# Tuning a minibinder against UPF0251 protein Dole_1957

The binder covers two adjoining features of UPF0251 protein Dole_1957 from Desulfosudis oleivorans: a mostly hydrophobic patch with charged residues at its rim, and the exposed edge of a beta strand. The 91-residue minibinder lays its first helix across the patch and pairs its first strand with that edge. However plausible they look, the structures and binding effects here are all computed, and none has been measured.

Target sequence: MPRPTKTRTVVSEPDVCYFKPRGVPLRMLREVGLTVDELEALMLADLQGLPHEEAGRHMNISRATFGRVVRKARKTVADALVNGMAIRIEGGNYLRTGPDGAVLFCGKCRQEWPVVSSGGTPHECPMCKKEEDKKAEK

Starting binder: DRRIRNFARIATLLMKRVYRFMVRYGSWEAISKDGTLRAIGERDEKAGVLRITVYRVRPGEEGEEEEEPVYEREIPLAELEAEAAEEEEQQ

Here is the predicted structure of the unmutated complex.
Amino acid sequence: MPRPTKTRTVVSEPDVCYFKPRGVPLRMLREVGLTVDELEALMLADLQGLPHEEAGRHMNISRATFGRVVRKARKTVADALVNGMAIRIEGGNYLRTGPDGAVLFCGKCRQEWPVVSSGGTPHECPMCKKEEDKKAEK
Amino acid sequence: DRRIRNFARIATLLMKRVYRFMVRYGSWEAISKDGTLRAIGERDEKAGVLRITVYRVRPGEEGEEEEEPVYEREIPLAELEAEAAEEEEQQ
Repeated sequence: MPRPTKTRTVVSEPDVCYFKPRGVPLRMLREVGLTVDELEALMLADLQGLPHEEAGRHMNISRATFGRVVRKARKTVADALVNGMAIRIEGGNYLRTGPDGAVLFCGKCRQEWPVVSSGGTPHECPMCKKEEDKKAEK
Repeated sequence: DRRIRNFARIATLLMKRVYRFMVRYGSWEAISKDGTLRAIGERDEKAGVLRITVYRVRPGEEGEEEEEPVYEREIPLAELEAEAAEEEEQQ
């Protein structure tokens, strides 16, 4: 039986796709990646100043998991700062909430699917589930 | 404008991380997904502030971009230095 997994919750899809030094074309810069859930963690901890336990509740993850996420995010930003690299903001696995309802996103497959009130909405990525089902049949 | 404010909040978060490196790498920018918003962060040593300006970007004449400022914030550099010192003491 699969165990239920907690999906990291973000409030909204960030509108920023790149953060970089000005005056150097993007194709000339090395890049580091920052996922959408990692940016959410930075906003909760460093912009809003929430304690990790409270910030973790906002993201539907444990305090310990939040600490790991924000620490990794901070390292990514620091790497870009020190080396003058672009930060690309994309990807991650998360549930995005909004006024029109919730949407799940899988960073591996880059699929989105809505959460419906019927209670039959999968929290697992449909494409990842298909691949697991194929392996089990073999 | 809610979109502009949210974009500016994210850009400000990142600009506060880089302001000390602006001497080495110059100003920094954040770019929206659709390219219509650009935030520029720059250090003004004479005024003693980090200045963050968000522009709305539109196509102009013959491939030129036109930029309209839609948000501006100045953060005293002394305030940023004080925030950094407090974070170090919490270690």

Each mutant is compared with the parent sequence, meaning the best design so far. Swap positions always refer to the binder.

## Mutant 1: R to H at position 3

R3, near the start of the binder's first helix, forms a salt bridge with target D15. Binding-wise, the H3 variant is predicted to be impaired, so R3 stays. The mutant cannot be placed reliably on the target, but a shorter, mostly neutral histidine is presumably a poor partner for aspartate.

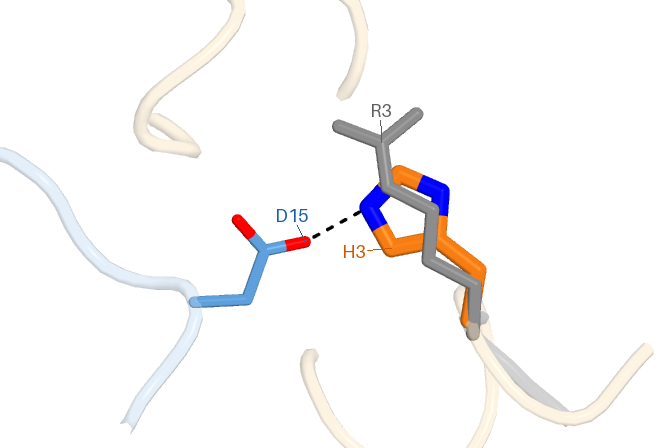
R to H at position 3 near target D15, with the old binder laid onto the new pose, the old side chain gray, the new one orange and the target blue. Each close-up shows one of several predicted models, with close polar atoms joined by dashes; the description keeps to bonds found in a majority of the models.

## Mutant 2: E to W at position 29

Binder E29 pairs its backbone with target K20 and forms salt bridges with target K20 and R22. Following the swap, predicted binding is sharply reduced, and the parent sequence stands. No dependable bound structure emerges. Losing the negative charge while adding a bulky ring beside two basic side chains is a plausible cause.

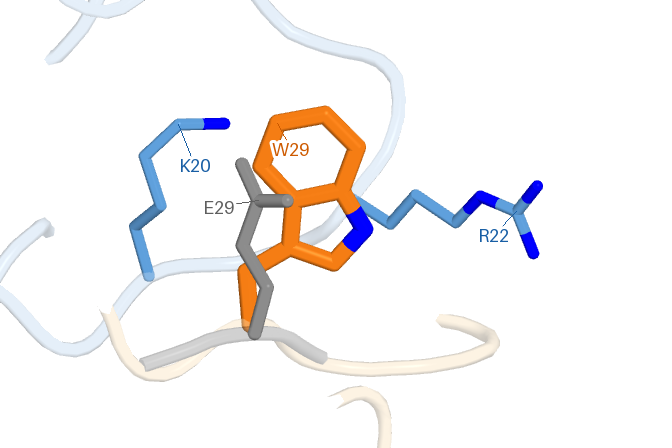
E to W at position 29, with target K20 and R22.

## Mutant 3: F to E at position 21

F21, on the binder's helix, rests against target L81 and V82. The short version: likely better binding, and E21 is carried forward.

Glutamate only grazes those two residues, and binder R17 loses its contact with target V77. The contacts do not explain the gain.

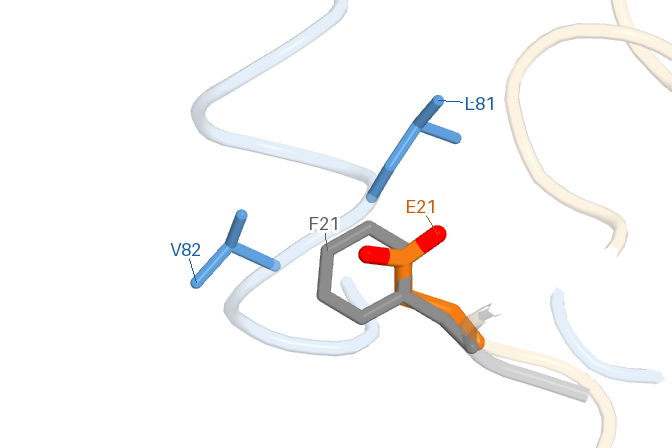
F to E at position 21, with target L81 and V82.

## Mutant 4: F to I at position 7, R to I at 17, Y to L at 25, K to Y at 33

Binder F7 touches target D15 and V16, while Y25 hydrogen-bonds to the backbone of target V82. Binder R17 and K33 form salt bridges with target D46 and E13, respectively. This combination seems to hurt predicted binding and is dropped.

I7 keeps target V16, I17 meets target V77, and Y33 hydrogen-bonds to the target backbone at V16 and I89. However, both salt bridges disappear, and L25 cannot make tyrosine's hydrogen bond. The polar losses may outweigh the gains, though no single swap can be blamed.

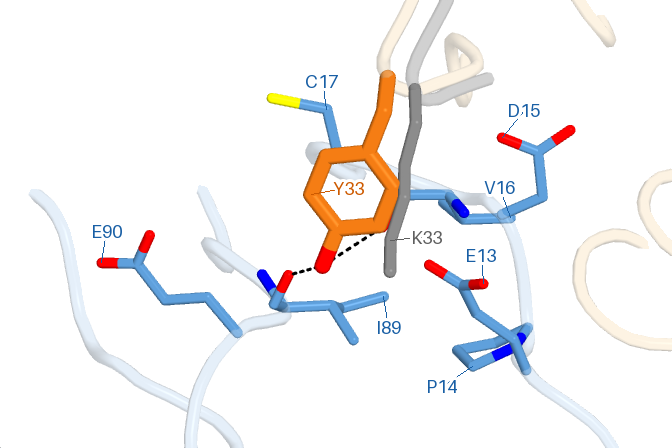
K to Y at position 33, with target residues including E13, D15, V16 and I89.

## Mutant 5: I to V at position 10

Binder I10 sits among target P14, V16, L39 and M43. For the V10 variant, modelled binding improves, and it becomes the parent sequence.

Valine, one carbon smaller, keeps all of these except P14. Farther along the helix, binder R17 gains target V77, and binder E21 gains target A78 and L81. A smaller hydrophobic side chain may let the helix settle more comfortably.

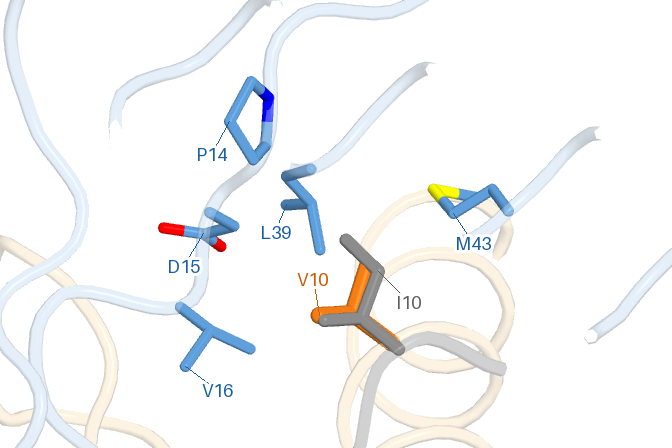
I to V at position 10, with target P14, D15, V16, L39 and M43.

## Mutant 6: E to T at position 29

Binder E29 holds target K20 and R22 through salt bridges. The predicted outcome is essentially no change in affinity, so E29 stays.

Threonine keeps the backbone bond to target K20 but loses both bridges. Meanwhile, binder E42 forms a salt bridge with target R22, and binder S27 hydrogen-bonds to it. That compensation, along with threonine's liking for strands, may cover the loss.

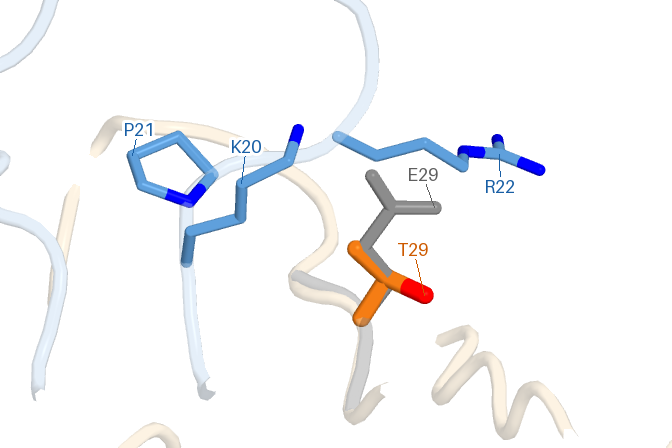
E to T at position 29, with target K20, P21 and R22.

## Mutant 7: V to A at position 18, Y to F at 19, Y to H at 25, S to P at 27

Binder V18 touches target F19 and L81, and S27 pairs its backbone with target R22. Binder Y19 and Y25 have no consistent target contact in this parent sequence. Binding-wise, the variant is predicted to be improved, and all four swaps are kept.

H25 hydrogen-bonds to the backbone of target V82 and touches G84. A18 and P27 retain their predecessors' partners, while binder F19 stays off the interface. The added hydrogen bond, a stiffer loop or less bulk under the helix could each contribute.

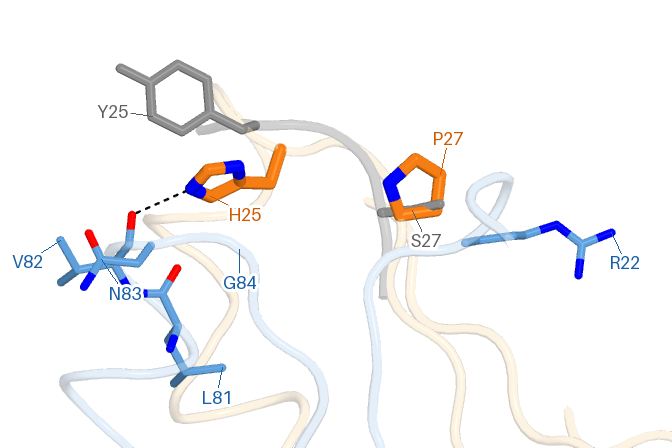
Y to H at position 25 and S to P at position 27, with target R22 and L81 through G84.

## Mutant 8: E to L at position 21

Binder E21 now lies against target L81 and V82. Following the swap, computed binding is about the same, so E21 remains. Leucine touches the same pair, suggesting that extra hydrophobicity buys little here.

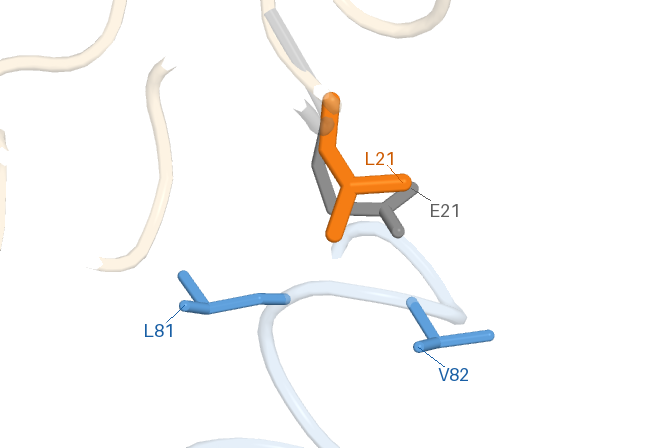
E to L at position 21, with target L81 and V82.

## Mutant 9: E to H at position 21

The same glutamate beside target L81 and V82 becomes histidine. In short, the prediction is no real change in binding, and the swap is left behind. Histidine keeps both contacts, so the negative charge appears dispensable too.

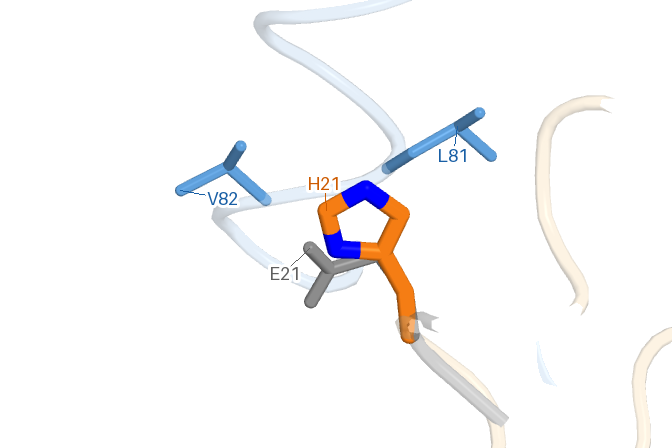
E to H at position 21, with target L81 and V82.

## Mutant 10: T to V at position 12, L to V at 13, A to V at 18, P to S at 27

Binder T12 has no regular partner, while L13 lies against target L42, M43 and D46. A18 touches target F19 and L81, and P27 touches target R22. The set seems to hurt modelled binding and is discarded.

V12 skims target L47, and V13 and S27 keep the old partners. V18 loses target L81, and binder H25 loses its bond to target V82. Extra bulk at 18 might shift the helix, and three added valines might destabilize it, since beta-branched residues form helices less readily.

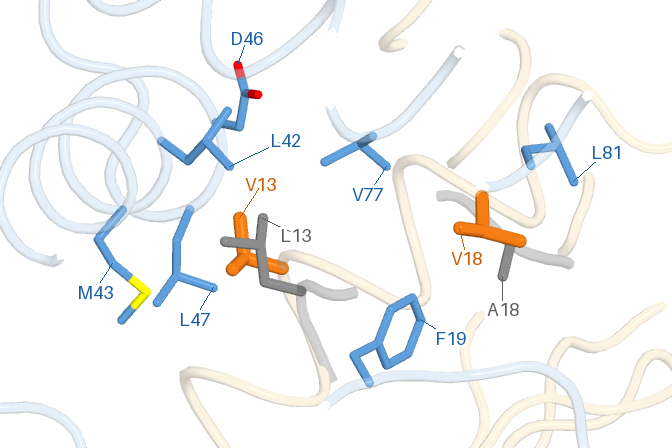
L to V at position 13 and A to V at position 18, with target residues including F19, L42, M43 and L81.

## Mutant 11: I to V at position 40

I40, on the binder's second strand, leans on target R22. For the V40 variant, binding is expected to stay much the same, and I40 is retained. Valine still reaches R22, so the extra carbon appears unimportant.

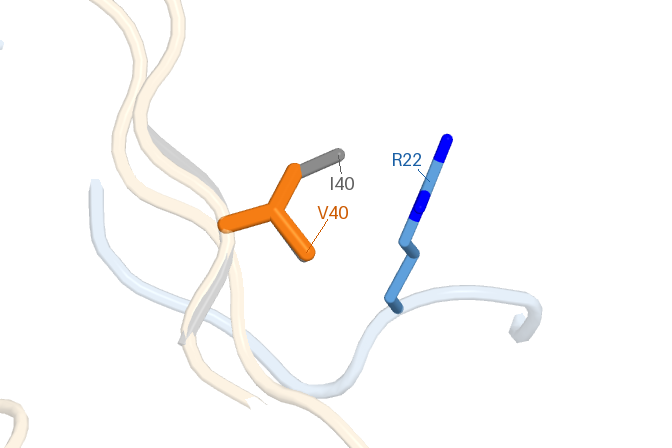
I to V at position 40, with target R22.

## Mutant 12: R to I at position 9, R to Q at 17, R to L at 24, E to Q at 29

Binder R9 touches target L47, and R24 brushes target V82. R17 forms a salt bridge with target D46, as E29 does with target K20 and R22. The predicted outcome is a large loss of affinity, so none of the swaps is kept.

I9 makes only marginal contact, and L24 makes no lasting one. Q17 lies against target V77 and L81, and Q29 keeps its backbone pairing, but neither can form a salt bridge. Removing charge pairs from both helix and strand is a likely cause, although the swaps' shares are unresolved.

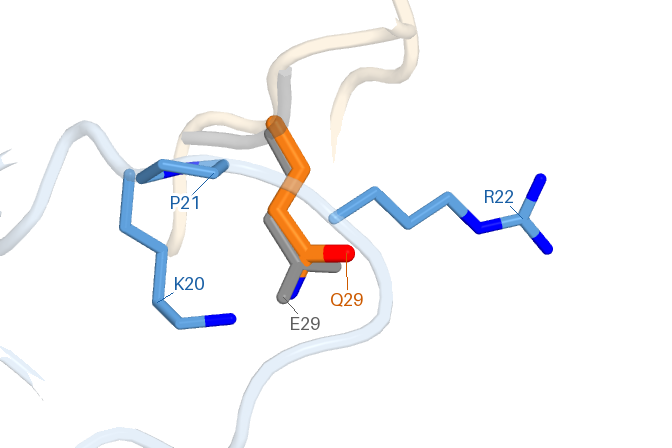
E to Q at position 29, with target K20, P21 and R22.

## Mutant 13: E to F at position 21, H to Y at 25, P to S at 27, A to R at 47

Binder E21 touches target L81 and V82, while H25 and P27 bond to the target backbone at V82 and R22, respectively. Binder A47 sits in a loop with no stable partner. Binding-wise, the variant is predicted to be roughly unchanged, and the parent sequence stands.

F21, Y25 and S27 preserve those interactions, and R47 finds no partner either. Three starting residues thus return without net cost, which suggests that the benefit of E21 depends on the surrounding sequence.

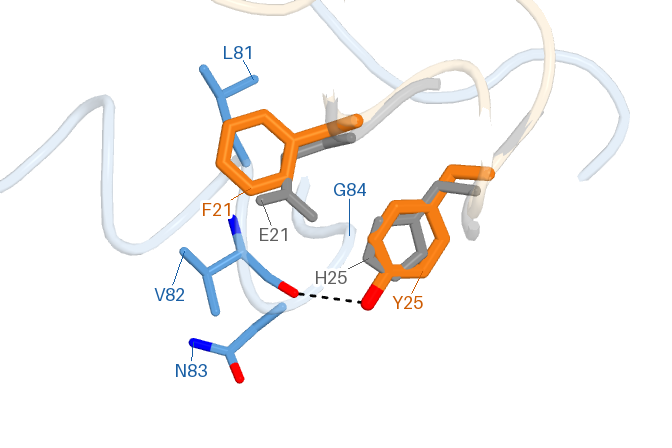
H to Y at position 25 and E to F at position 21, with target L81 through G84.

## Mutant 14: S to D at position 32

S32, on the binder's first strand, only skirts target D15, V16 and C17. Following the swap, predicted binding is essentially unaltered, so S32 stays. Aspartate rests against target D15, where closer contact may be offset by repulsion between like charges.

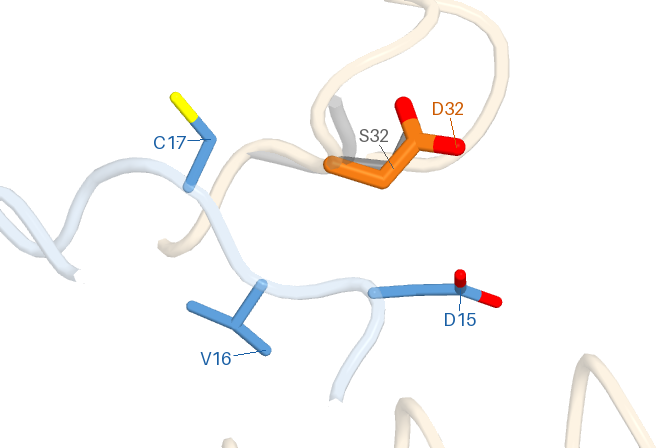
S to D at position 32, with target D15, V16 and C17.

## Mutant 15: E to Q at position 29

Binder E29, the salt-bridge partner of target K20 and R22, becomes glutamine with no accompanying swaps. The short version: worse predicted binding, and E29 is retained.

Q29 keeps the backbone bond but loses the bridges, and binder V10 and A18 lose target M43 and F19, respectively. Glutamine is nearly glutamate's shape, which points to charge as the cause. Unlike the threonine mutant, this one shows no replacement bridge from binder E42.

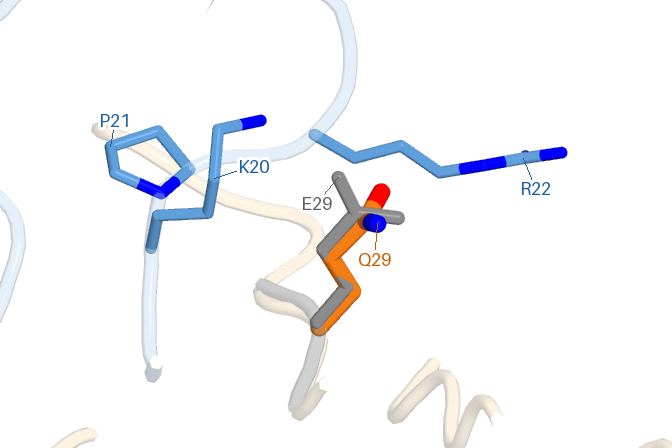
E to Q at position 29, beside target K20, P21 and R22.

## Mutant 16: W to Y at position 28

W28, on the binder's first strand, spans target F19, K20, P21, L81 and G84. The swap seems not to matter for computed binding and is not adopted. Tyrosine keeps all of these but G84, so a smaller aromatic ring apparently suffices, even though binder H25 loses its bond to target V82.

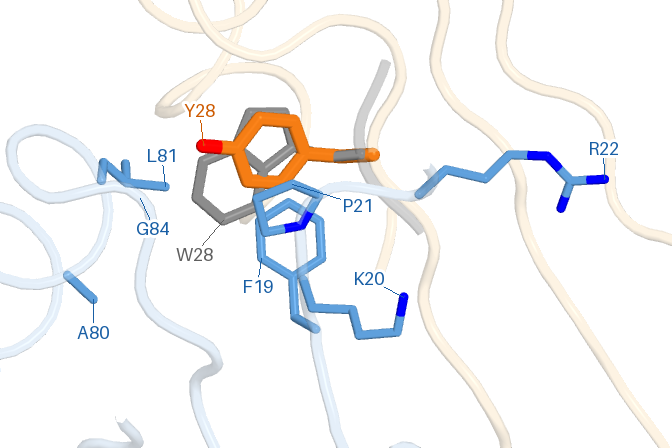
W to Y at position 28, with target residues including F19, P21, L81 and G84.

## Mutant 17: L to G at position 14

L14, midway along the binder's helix, presses against target F19. For the G14 variant, predicted binding deteriorates sharply, so L14 stays.

Glycine hardly reaches target F19, and binder A18 loses that residue too. The swap probably leaves a gap in the hydrophobic interface while making the helix more flexible.

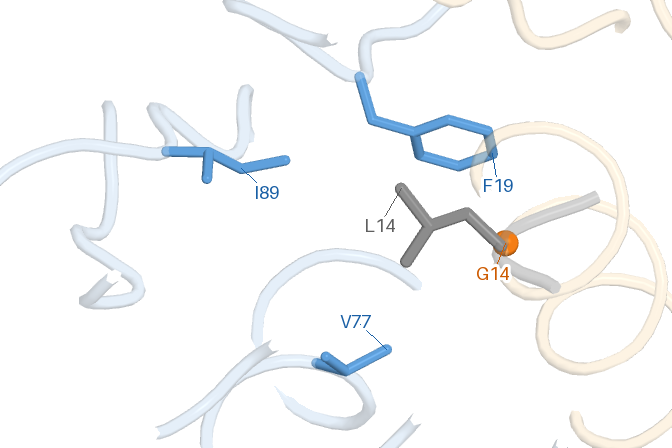
L to G at position 14, with target F19, V77 and I89.

## The final design and what this target wants

The best design is mutant 7, which is predicted to bind far better than the start. It carries I to V at position 10, V to A at 18, Y to F at 19, F to E at 21, Y to H at 25 and S to P at 27.

Final binder: DRRIRNFARVATLLMKRAFREMVRHGPWEAISKDGTLRAIGERDEKAGVLRITVYRVRPGEEGEEEEEPVYEREIPLAELEAEAAEEEEQQ

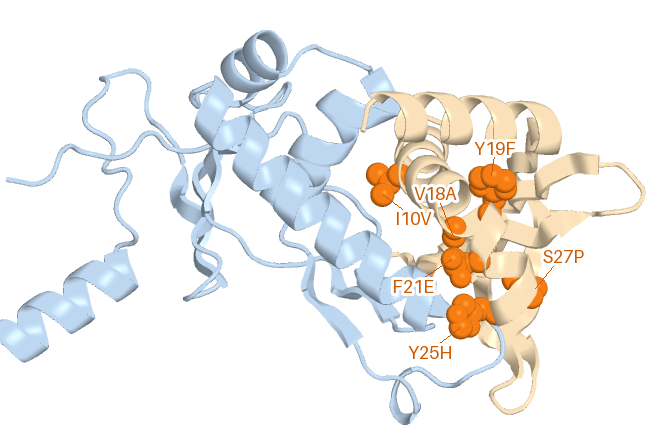
The final complex, with the target pale blue, the binder pale orange and side chains that differ from the start as orange spheres.

The predictions favor a helix with a well-fitted hydrophobic face. Valine suits binder position 10, against target V16, L39 and M43, and leucine suits position 14, against target F19. Binder L13 and A18 extend that face, though they were changed only in groups. On the strand, the backbone at positions 29 and 31 pairs with the target's edge, and either W or Y serves at 28.

They also favor complementary charges around that core, most clearly arginine at 3 for target D15 and glutamate at 29 for target K20 and R22. Threonine is tolerated at 29, possibly because a neighbor supplies the charge. Binder R17 and K33, facing target D46 and E13, look worth keeping on the evidence of combined swaps. H or Y at 25 can bond to the target backbone, while positions 21, 32 and 40 allow some latitude.

The predictions disfavor glycine at 14, histidine at 3, and tryptophan or glutamine at 29, along with the combinations that remove several salt bridges or add several valines to the helix at once.